# Shaping a minibinder for an Asgard nicotinamide-nucleotide adenylyltransferase

This site on nicotinamide-nucleotide adenylyltransferase from the Asgard group mixes arginines, histidines and a lysine with nonpolar proline and leucine side chains, spread over helices and loops. The chemical problem is to cover the greasy parts without stranding charged groups away from water or a partner.

Target sequence: MLCQMINYGIVSSEMMMRMRSVFVGRFQPIHKGHLYTVNQILEKDEELVIAIGSAQHSHTPNNPFSGGERVMQIKRALLDEKLPMDTIDVIPVPDINIHPLWIAHLSSLVPYFEKVYSHNPLVRRLVRDADITVGQTELLDRSEYSGKHIRRLIRQENPEWKSLVPEGVIAIIEEHNMDERIRQIGEVTLKK

Starting binder, 63 residues: DENIDTDYTLEEVLAKIDEYKNDPNYNIYIFFEEDEDGKPMMLVFILDPDDDYGSGFIYLTEI

Computed backbone of the complex, before any changes:
Amino acid sequence: MLCQMINYGIVSSEMMMRMRSVFVGRFQPIHKGHLYTVNQILEKDEELVIAIGSAQHSHTPNNPFSGGERVMQIKRALLDEKLPMDTIDVIPVPDINIHPLWIAHLSSLVPYFEKVYSHNPLVRRLVRDADITVGQTELLDRSEYSGKHIRRLIRQENPEWKSLVPEGVIAIIEEHNMDERIRQIGEVTLKK
Amino acid sequence: DENIDTDYTLEEVLAKIDEYKNDPNYNIYIFFEEDEDGKPMMLVFILDPDDDYGSGFIYLTEI
Repeated sequence: MLCQMINYGIVSSEMMMRMRSVFVGRFQPIHKGHLYTVNQILEKDEELVIAIGSAQHSHTPNNPFSGGERVMQIKRALLDEKLPMDTIDVIPVPDINIHPLWIAHLSSLVPYFEKVYSHNPLVRRLVRDADITVGQTELLDRSEYSGKHIRRLIRQENPEWKSLVPEGVIAIIEEHNMDERIRQIGEVTLKK
Repeated sequence: DENIDTDYTLEEVLAKIDEYKNDPNYNIYIFFEEDEDGKPMMLVFILDPDDDYGSGFIYLTEI
């Protein structure tokens, strides 16, 4: 069907391809700043892959949550936002040691895409070097809405982290003692 | 969009690399490219790997 539509000019062009973008982040955890970005992307693009970077890391100070735990948290946040789950894929992407190969690595793991969004300037440079469009979004207060800040607040037993994280994700974190994990990881690290 | 600092000479950028090369809070990434006139350029990222916004420094200087 699509191939036949492509041969008929403007209508074929409009139906030729759905725009699919990738949003790359670690999501340790997903926070309201990430959702702010996702909503902007979905105003522009038809389909979205949420690529979880460093997906192989878990139970460390900088990466306390496993790739699967991050998938669970992200899916809960998207469902609670009533976002169109049939057009959003959540895909773990492990690291690769050879940075110039990173786009090929990503492409082997995710569906076809035309555009990449990332808050990280190194990722944006790698995307540009591969001649792929770097998407632009507004950022929510980045000093507040960051995984590093949220993890710090959790370590300090400061409940203000709950204002930065989606409510359903808070529930997952507390139900599965993921907040206690962050504190325990910090305690072991400090003893060294 | 990135805050690329072009105000430093090659010698000054090399000094920045030397300052941060042993700092465990930063990773350093170096790229070589050409400007519009074919001049060789060095692009240096000095970034905090735990900050998903890539906080740190980005320098572009002529070699």

All structures and outcomes here were computed, not measured. Each variant was compared with its parent, the best design up to that point.

## 1. F57Y

Binder residue F57, on the third strand, had no persistent contact with the target. F57Y left computed binding about level, and the parent was kept. The tyrosine found no partner either, which probably explains why the added hydroxyl mattered so little.

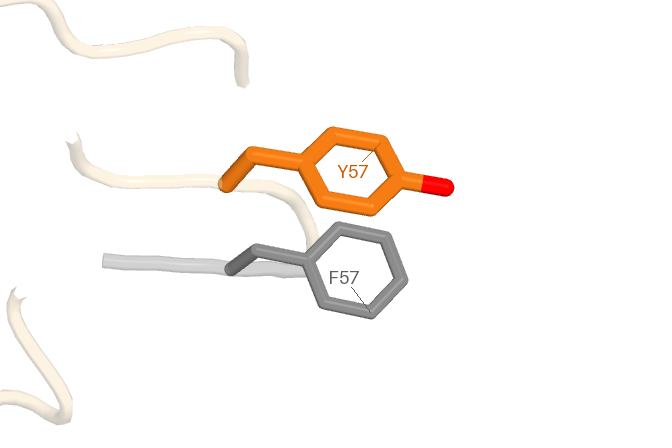
F57Y, with no target residue near enough to draw; close-ups show old side chains in gray, new ones in orange and target residues in blue. Throughout, dashed lines are the polar contacts of just the one model drawn; the description keeps to bonds found in a majority of the models.

## 2. D50E/D52S

D50E/D52S altered two loop aspartates. D50 formed salt bridges with target R26 and R151, made a backbone hydrogen bond to R26 and lay against N62, while D52 also paired with R26.

The calculation strongly disfavored this variant, and it could not be placed reliably on the target. Lengthening one acid and removing the other may have disrupted the charge pairing around R26.

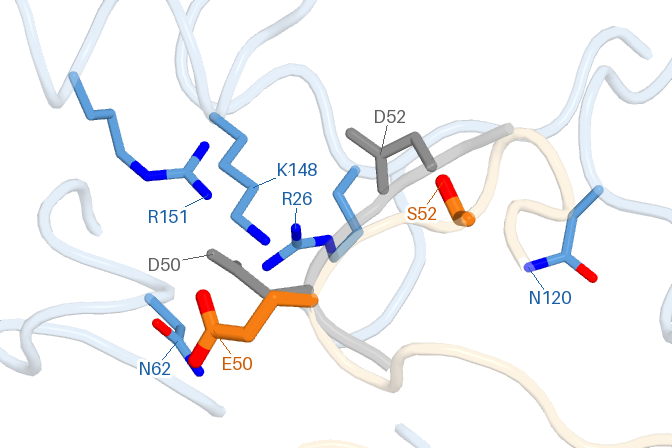
D50E/D52S laid onto the parent's pose, with target R26, N62, N120, K148 and R151.

## 3. E33Q/E34K

E33Q/E34K changed neighbors on the first strand, where E33 formed a salt bridge with target R125 and E34 had no regular partner. The predicted effect was neutral, so the parent stayed. Q33 hydrogen-bonded to R125 and K34 remained unengaged, suggesting that a neutral polar group could stand in for the acid.

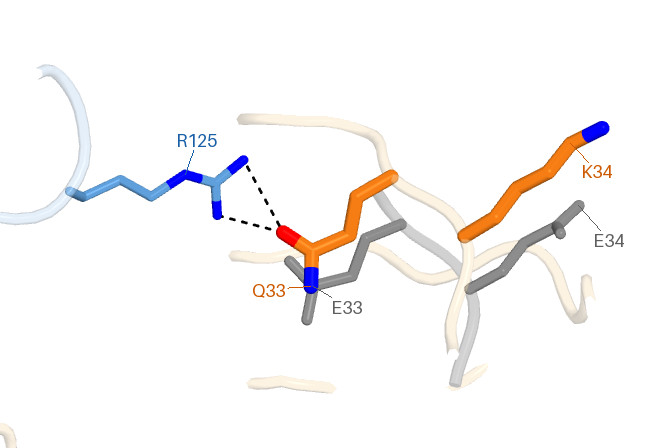
E33Q/E34K with target R125.

## 4. E2R/F31Y/E33M/L47H

Before E2R/F31Y/E33M/L47H, binder E2 paired with target R124 and R128 and rested against P121. F31 covered L122, R125 and L126, E33 paired with R125, and L47 touched P121.

Computed binding fell sharply, and no dependable pose emerged. An arginine facing arginines and polar groups on nonpolar surface were both plausible causes, but their effects could not be separated.

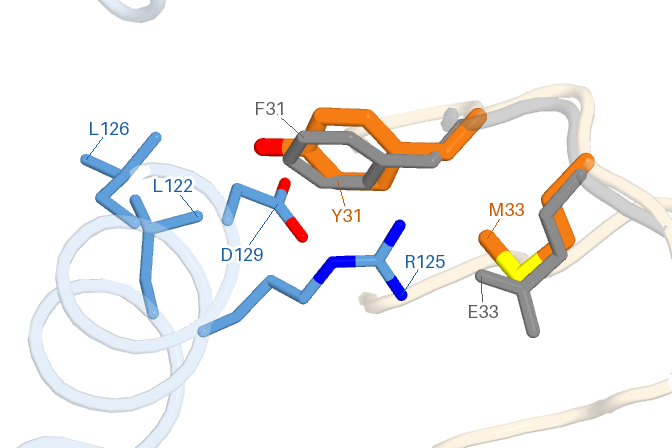
F31Y and E33M laid onto the parent's pose, with target L122, R125, L126 and D129.

## 5. G54I

G54I added a branched side chain at a binder loop glycine that only grazed target N120 and P121. The predicted effect was negative.

I54 merely brushed R142. Binder P49 gained a backbone hydrogen bond to R26, but D52 lost its R26 salt bridge and Y53 lost contact with S146. The added bulk probably shifted the loop at its neighbors' expense.

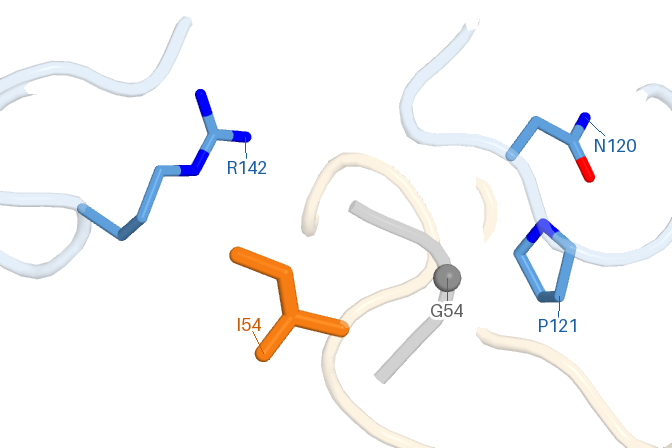
G54I with target N120, P121 and R142.

## 6. D1E/Y29F/E33D/D51Q

In D1E/Y29F/E33D/D51Q, the main interface residues replaced were Y29, which lay against target H99 and L122, and E33, the partner of R125. D1 had no lasting contact, and D51 only skimmed R26 and N120.

The variant was heavily disfavored by the calculation and had no trustworthy pose. The shorter acid at 33 might have reached R125 poorly, but the contacts offered no clear explanation for so large a loss.

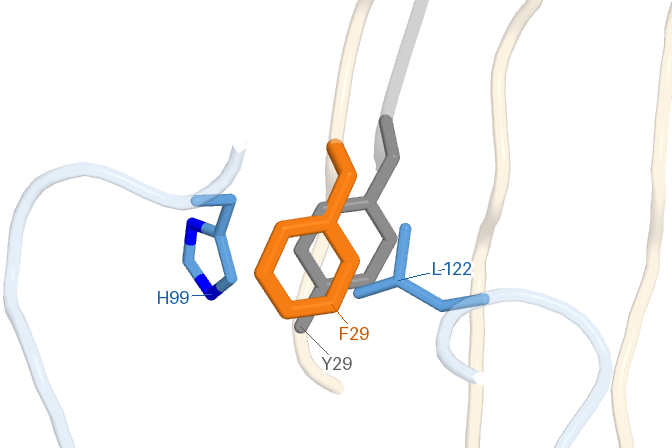
Y29F with target H99 and L122.

## 7. D51S

D51S placed a small, neutral side chain in the binder's acidic loop, where D51 had made glancing contact with target R26 and N120. Computed binding went up, and this variant became the parent.

S51 itself hardly touched R26. Its neighbor D52, however, traded the R26 salt bridge for hydrogen bonds to target H31 and the G147 backbone, plus contact with S146. Removing one of several crowded negative charges may have let the loop settle differently.

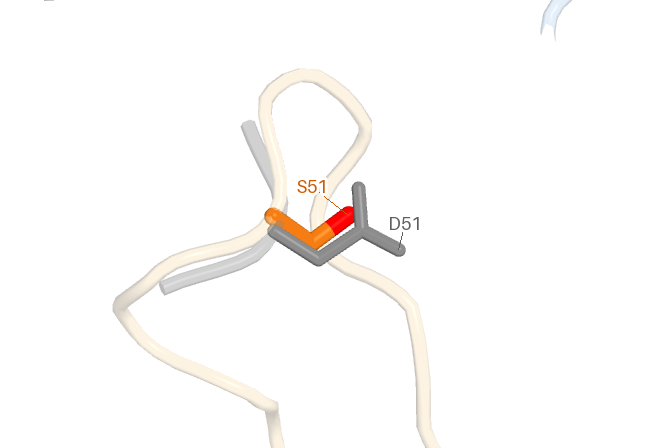
D51S, with no target residue near enough to draw.

## 8. E2D/E33S/F45Y/L47F

E2D/E33S/F45Y/L47F involved the acids paired with target R124, R128 and R125, along with two second-strand residues. F45 covered P121, L122 and R125, and L47 sat against P121.

The predicted effect was strongly negative, with no reliable placement of the binder. Larger side chains may have crowded P121, or serine may have been too short for R125.

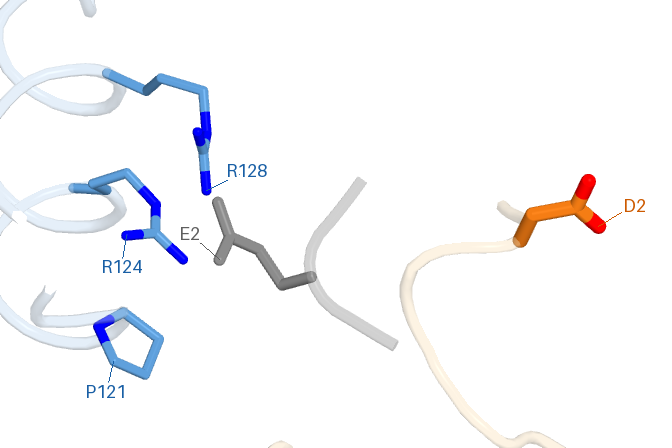
E2D laid onto the parent's pose, with target P121, R124 and R128.

## 9. N25D/Y29S/P49K/S55D

N25D/Y29S/P49K/S55D combined a strand change with three loop changes. Y29 contacted target H99 and L122, P49 grazed R26, and N25 and S55 had no stable partners. The calculation favored the variant, and all four changes were carried forward.

D55 formed a salt bridge with target R142, and binder D52 regained R26 while losing S146. S29 kept only L122, K49 still just grazed R26, and D25 stayed free. The added charge pairing was a plausible source of the gain, though no change was tested alone.

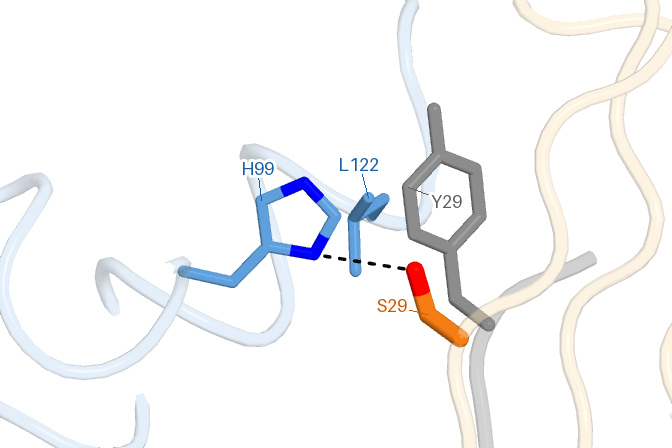
Y29S with target H99 and L122.

## 10. S29V/L47Y/Y53N/G54S

Among the residues replaced in S29V/L47Y/Y53N/G54S, Y53 had the broadest reach, lying against target H119, L139, R142 and S146 and hydrogen-bonding to the Y145 backbone. S29 touched L122, L47 touched P121, and G54 skimmed H119, N120 and P121.

Computed binding dropped steeply. N53 kept the hydrogen bond but exchanged the ring's contacts for target H31, while S54 only brushed R142. V29 added H99, Y47 added N120 and L122, and binder P24, D25 and K49 gained contacts. Meanwhile, E2 lost P121, F31 lost L126 and D50 lost its backbone bond to R26. The new contacts apparently could not offset the missing ring and shifted fit.

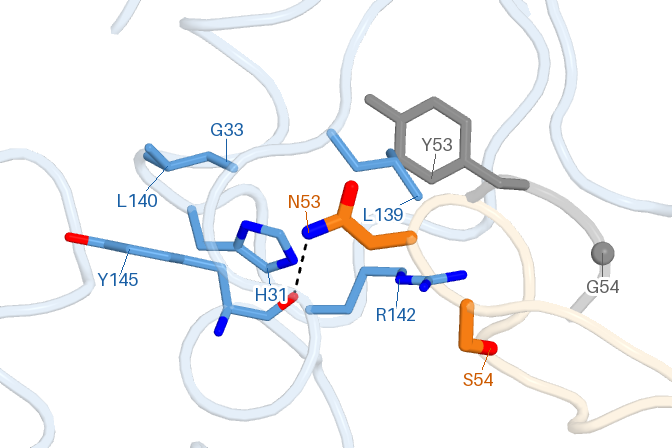
Y53N and G54S, with the parent laid onto the new pose, beside target H31, G33, L139, L140, R142 and Y145.

## 11. L43H/F45V/D50T/D52M

L43H/F45V/D50T/D52M spanned strand and loop. L43 and F45 lay against target R125, with F45 also covering P121 and L122. D50 and D52 paired with R26, and D50 also with R151.

This variant was strongly disfavored by the calculation, and its pose was uncertain. It removed both acids facing R26 and reduced the strand's nonpolar surface, either of which could have been costly.

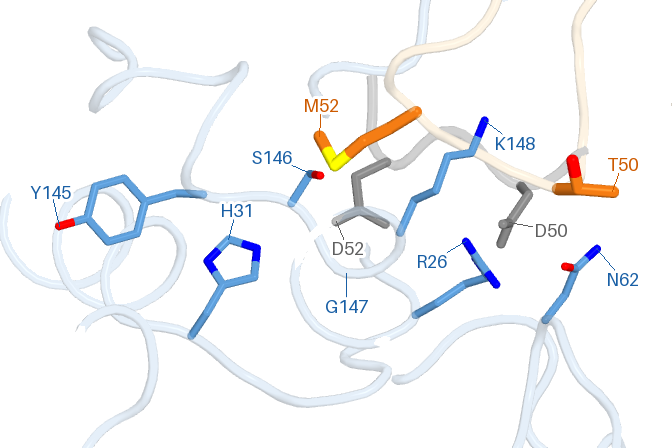
D50T and D52M laid onto the parent's pose, with target R26, H31, N62, Y145, S146, G147 and K148.

## 12. D1W

D1W put a large aromatic at the binder's N-terminus, where D1 had lightly touched target R128. Computed binding was essentially unchanged, and the change was not kept. W1 rested against R124, but a contact at a presumably mobile chain end may be worth little.

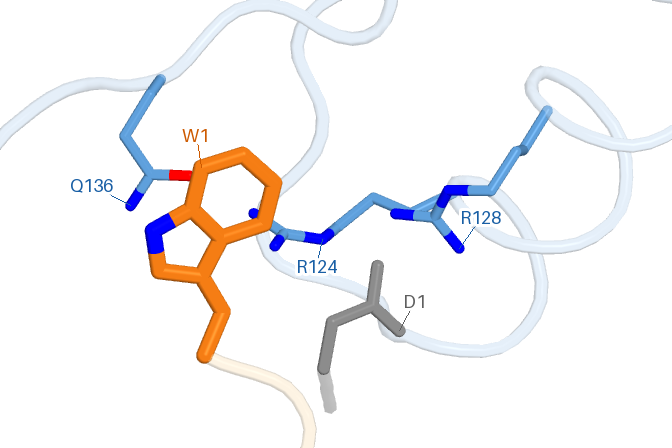
D1W, with the parent laid onto the new pose, beside target R124, R128 and Q136.

## 13. E2Y/F31H/Y53N/D55Q

E2Y/F31H/Y53N/D55Q replaced the acids paired with target R124, R128 and R142, the phenyl ring over L122, R125 and L126, and the tyrosine beside H119 and L139.

The predicted effect was large and negative, and no convincing pose was found. Charge pairing and nonpolar coverage were probably weakened together. Y53N had now appeared in two heavily disfavored variants, though never alone.

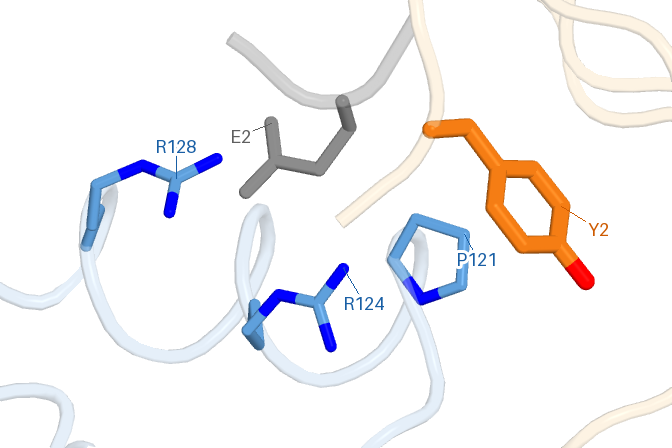
E2Y laid onto the parent's pose, with target P121, R124 and R128.

## 14. F31I/E34K

F31I/E34K changed the first strand, where F31 covered target L122, R125 and L126 and E34 made no sustained contact. Computed binding rose, and the variant became the parent.

I31 touched the same residues only lightly, and K34 had no partner, so the contacts did not explain the gain. Isoleucine's preference for strands may have helped. E34K had been part of a neutral pair in variant 3, which hinted at F31I without isolating it.

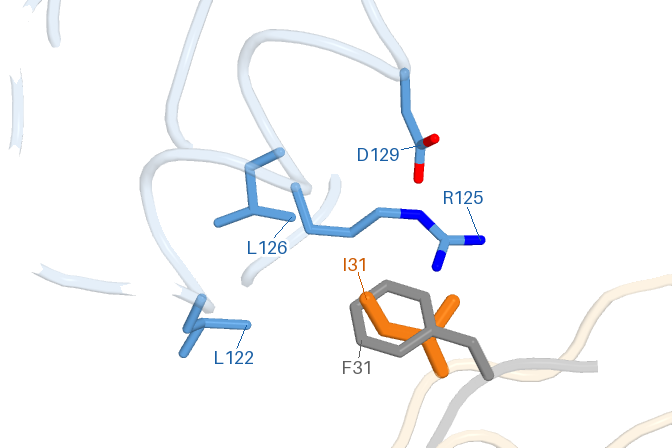
F31I with target L122, R125, L126 and D129.

## 15. D50E/Y53L

D50E/Y53L altered the loop aspartate paired with target R26 and R151 and the tyrosine bonded to the Y145 backbone. The calculation disfavored it by a wide margin.

E50 lay against N62 and K148 and made a backbone hydrogen bond to R151, but lost the salt bridges and the backbone bond to R26, which binder K49 took up. L53 kept H119, L139 and R142 but lost S146 and the Y145 bond. Preserving charge and hydrophobicity was apparently not enough without the original geometry.

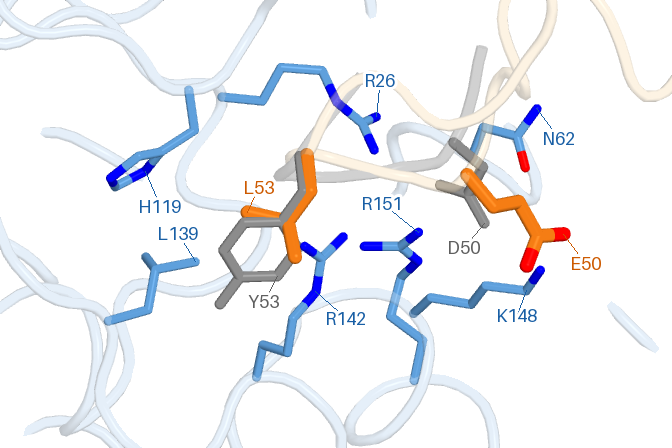
D50E/Y53L with target R26, N62, H119, L139, R142, K148 and R151.

## 16. E2D

E2D shortened the binder acid that touched target P121 and paired with R124 and R128. The predicted effect was negligible, and the parent was retained. D2 kept P121 and R124 but lost R128, suggesting that this bridge was dispensable and that the drop in variant 8 involved its other changes.

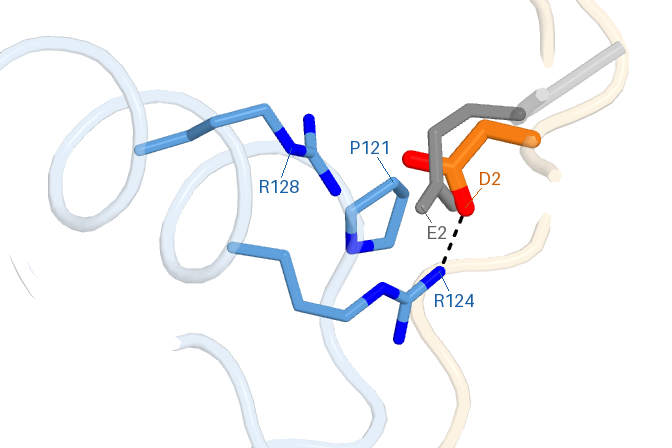
E2D with target P121, R124 and R128.

## What the predictions favor

The best design was variant 14, carrying N25D/Y29S/F31I/E34K/P49K/D51S/S55D. Its computed binding was far above the start's, and its interface was modelled with confidence.

Final sequence: DENIDTDYTLEEVLAKIDEYKNDPDYNISIIFEKDEDGKPMMLVFILDKDSDYGDGFIYLTEI

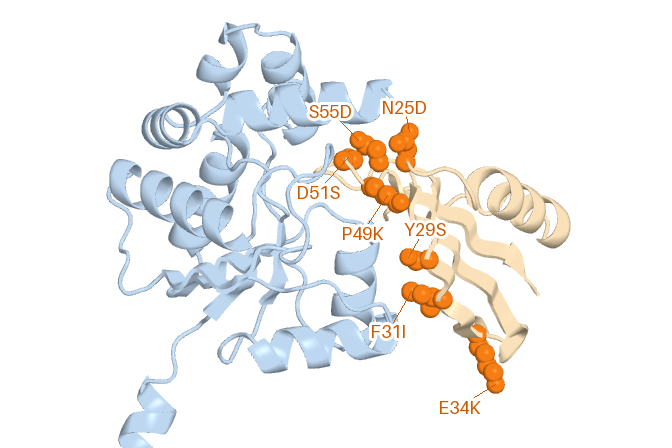
The final complex, with the target pale blue, the binder pale orange and side chains differing from the start as orange spheres.

The predictions favor an acidic binder loop with precise geometry: D48 facing target K148, D50 facing R26 and R151, D52 facing R26 and H31, and D55 facing R142. Within it, they favor serine over aspartate at 51, glycine at 54, and tyrosine at 53, which both covers H119 and L139 and bonds to the Y145 backbone.

On the strands, the favored design keeps nonpolar L43, F45, L47 and I58 across target P121, L122 and R125, with smaller residues than the original aromatics at 29 and 31. Binder position 2 accepts either acid opposite R124, and 33 appears to accept glutamate or glutamine opposite R125.

The predictions argue against bulk at 54 and, less certainly because these changes came in groups, against replacing D50 or Y53 or making the nonpolar strand residues more polar.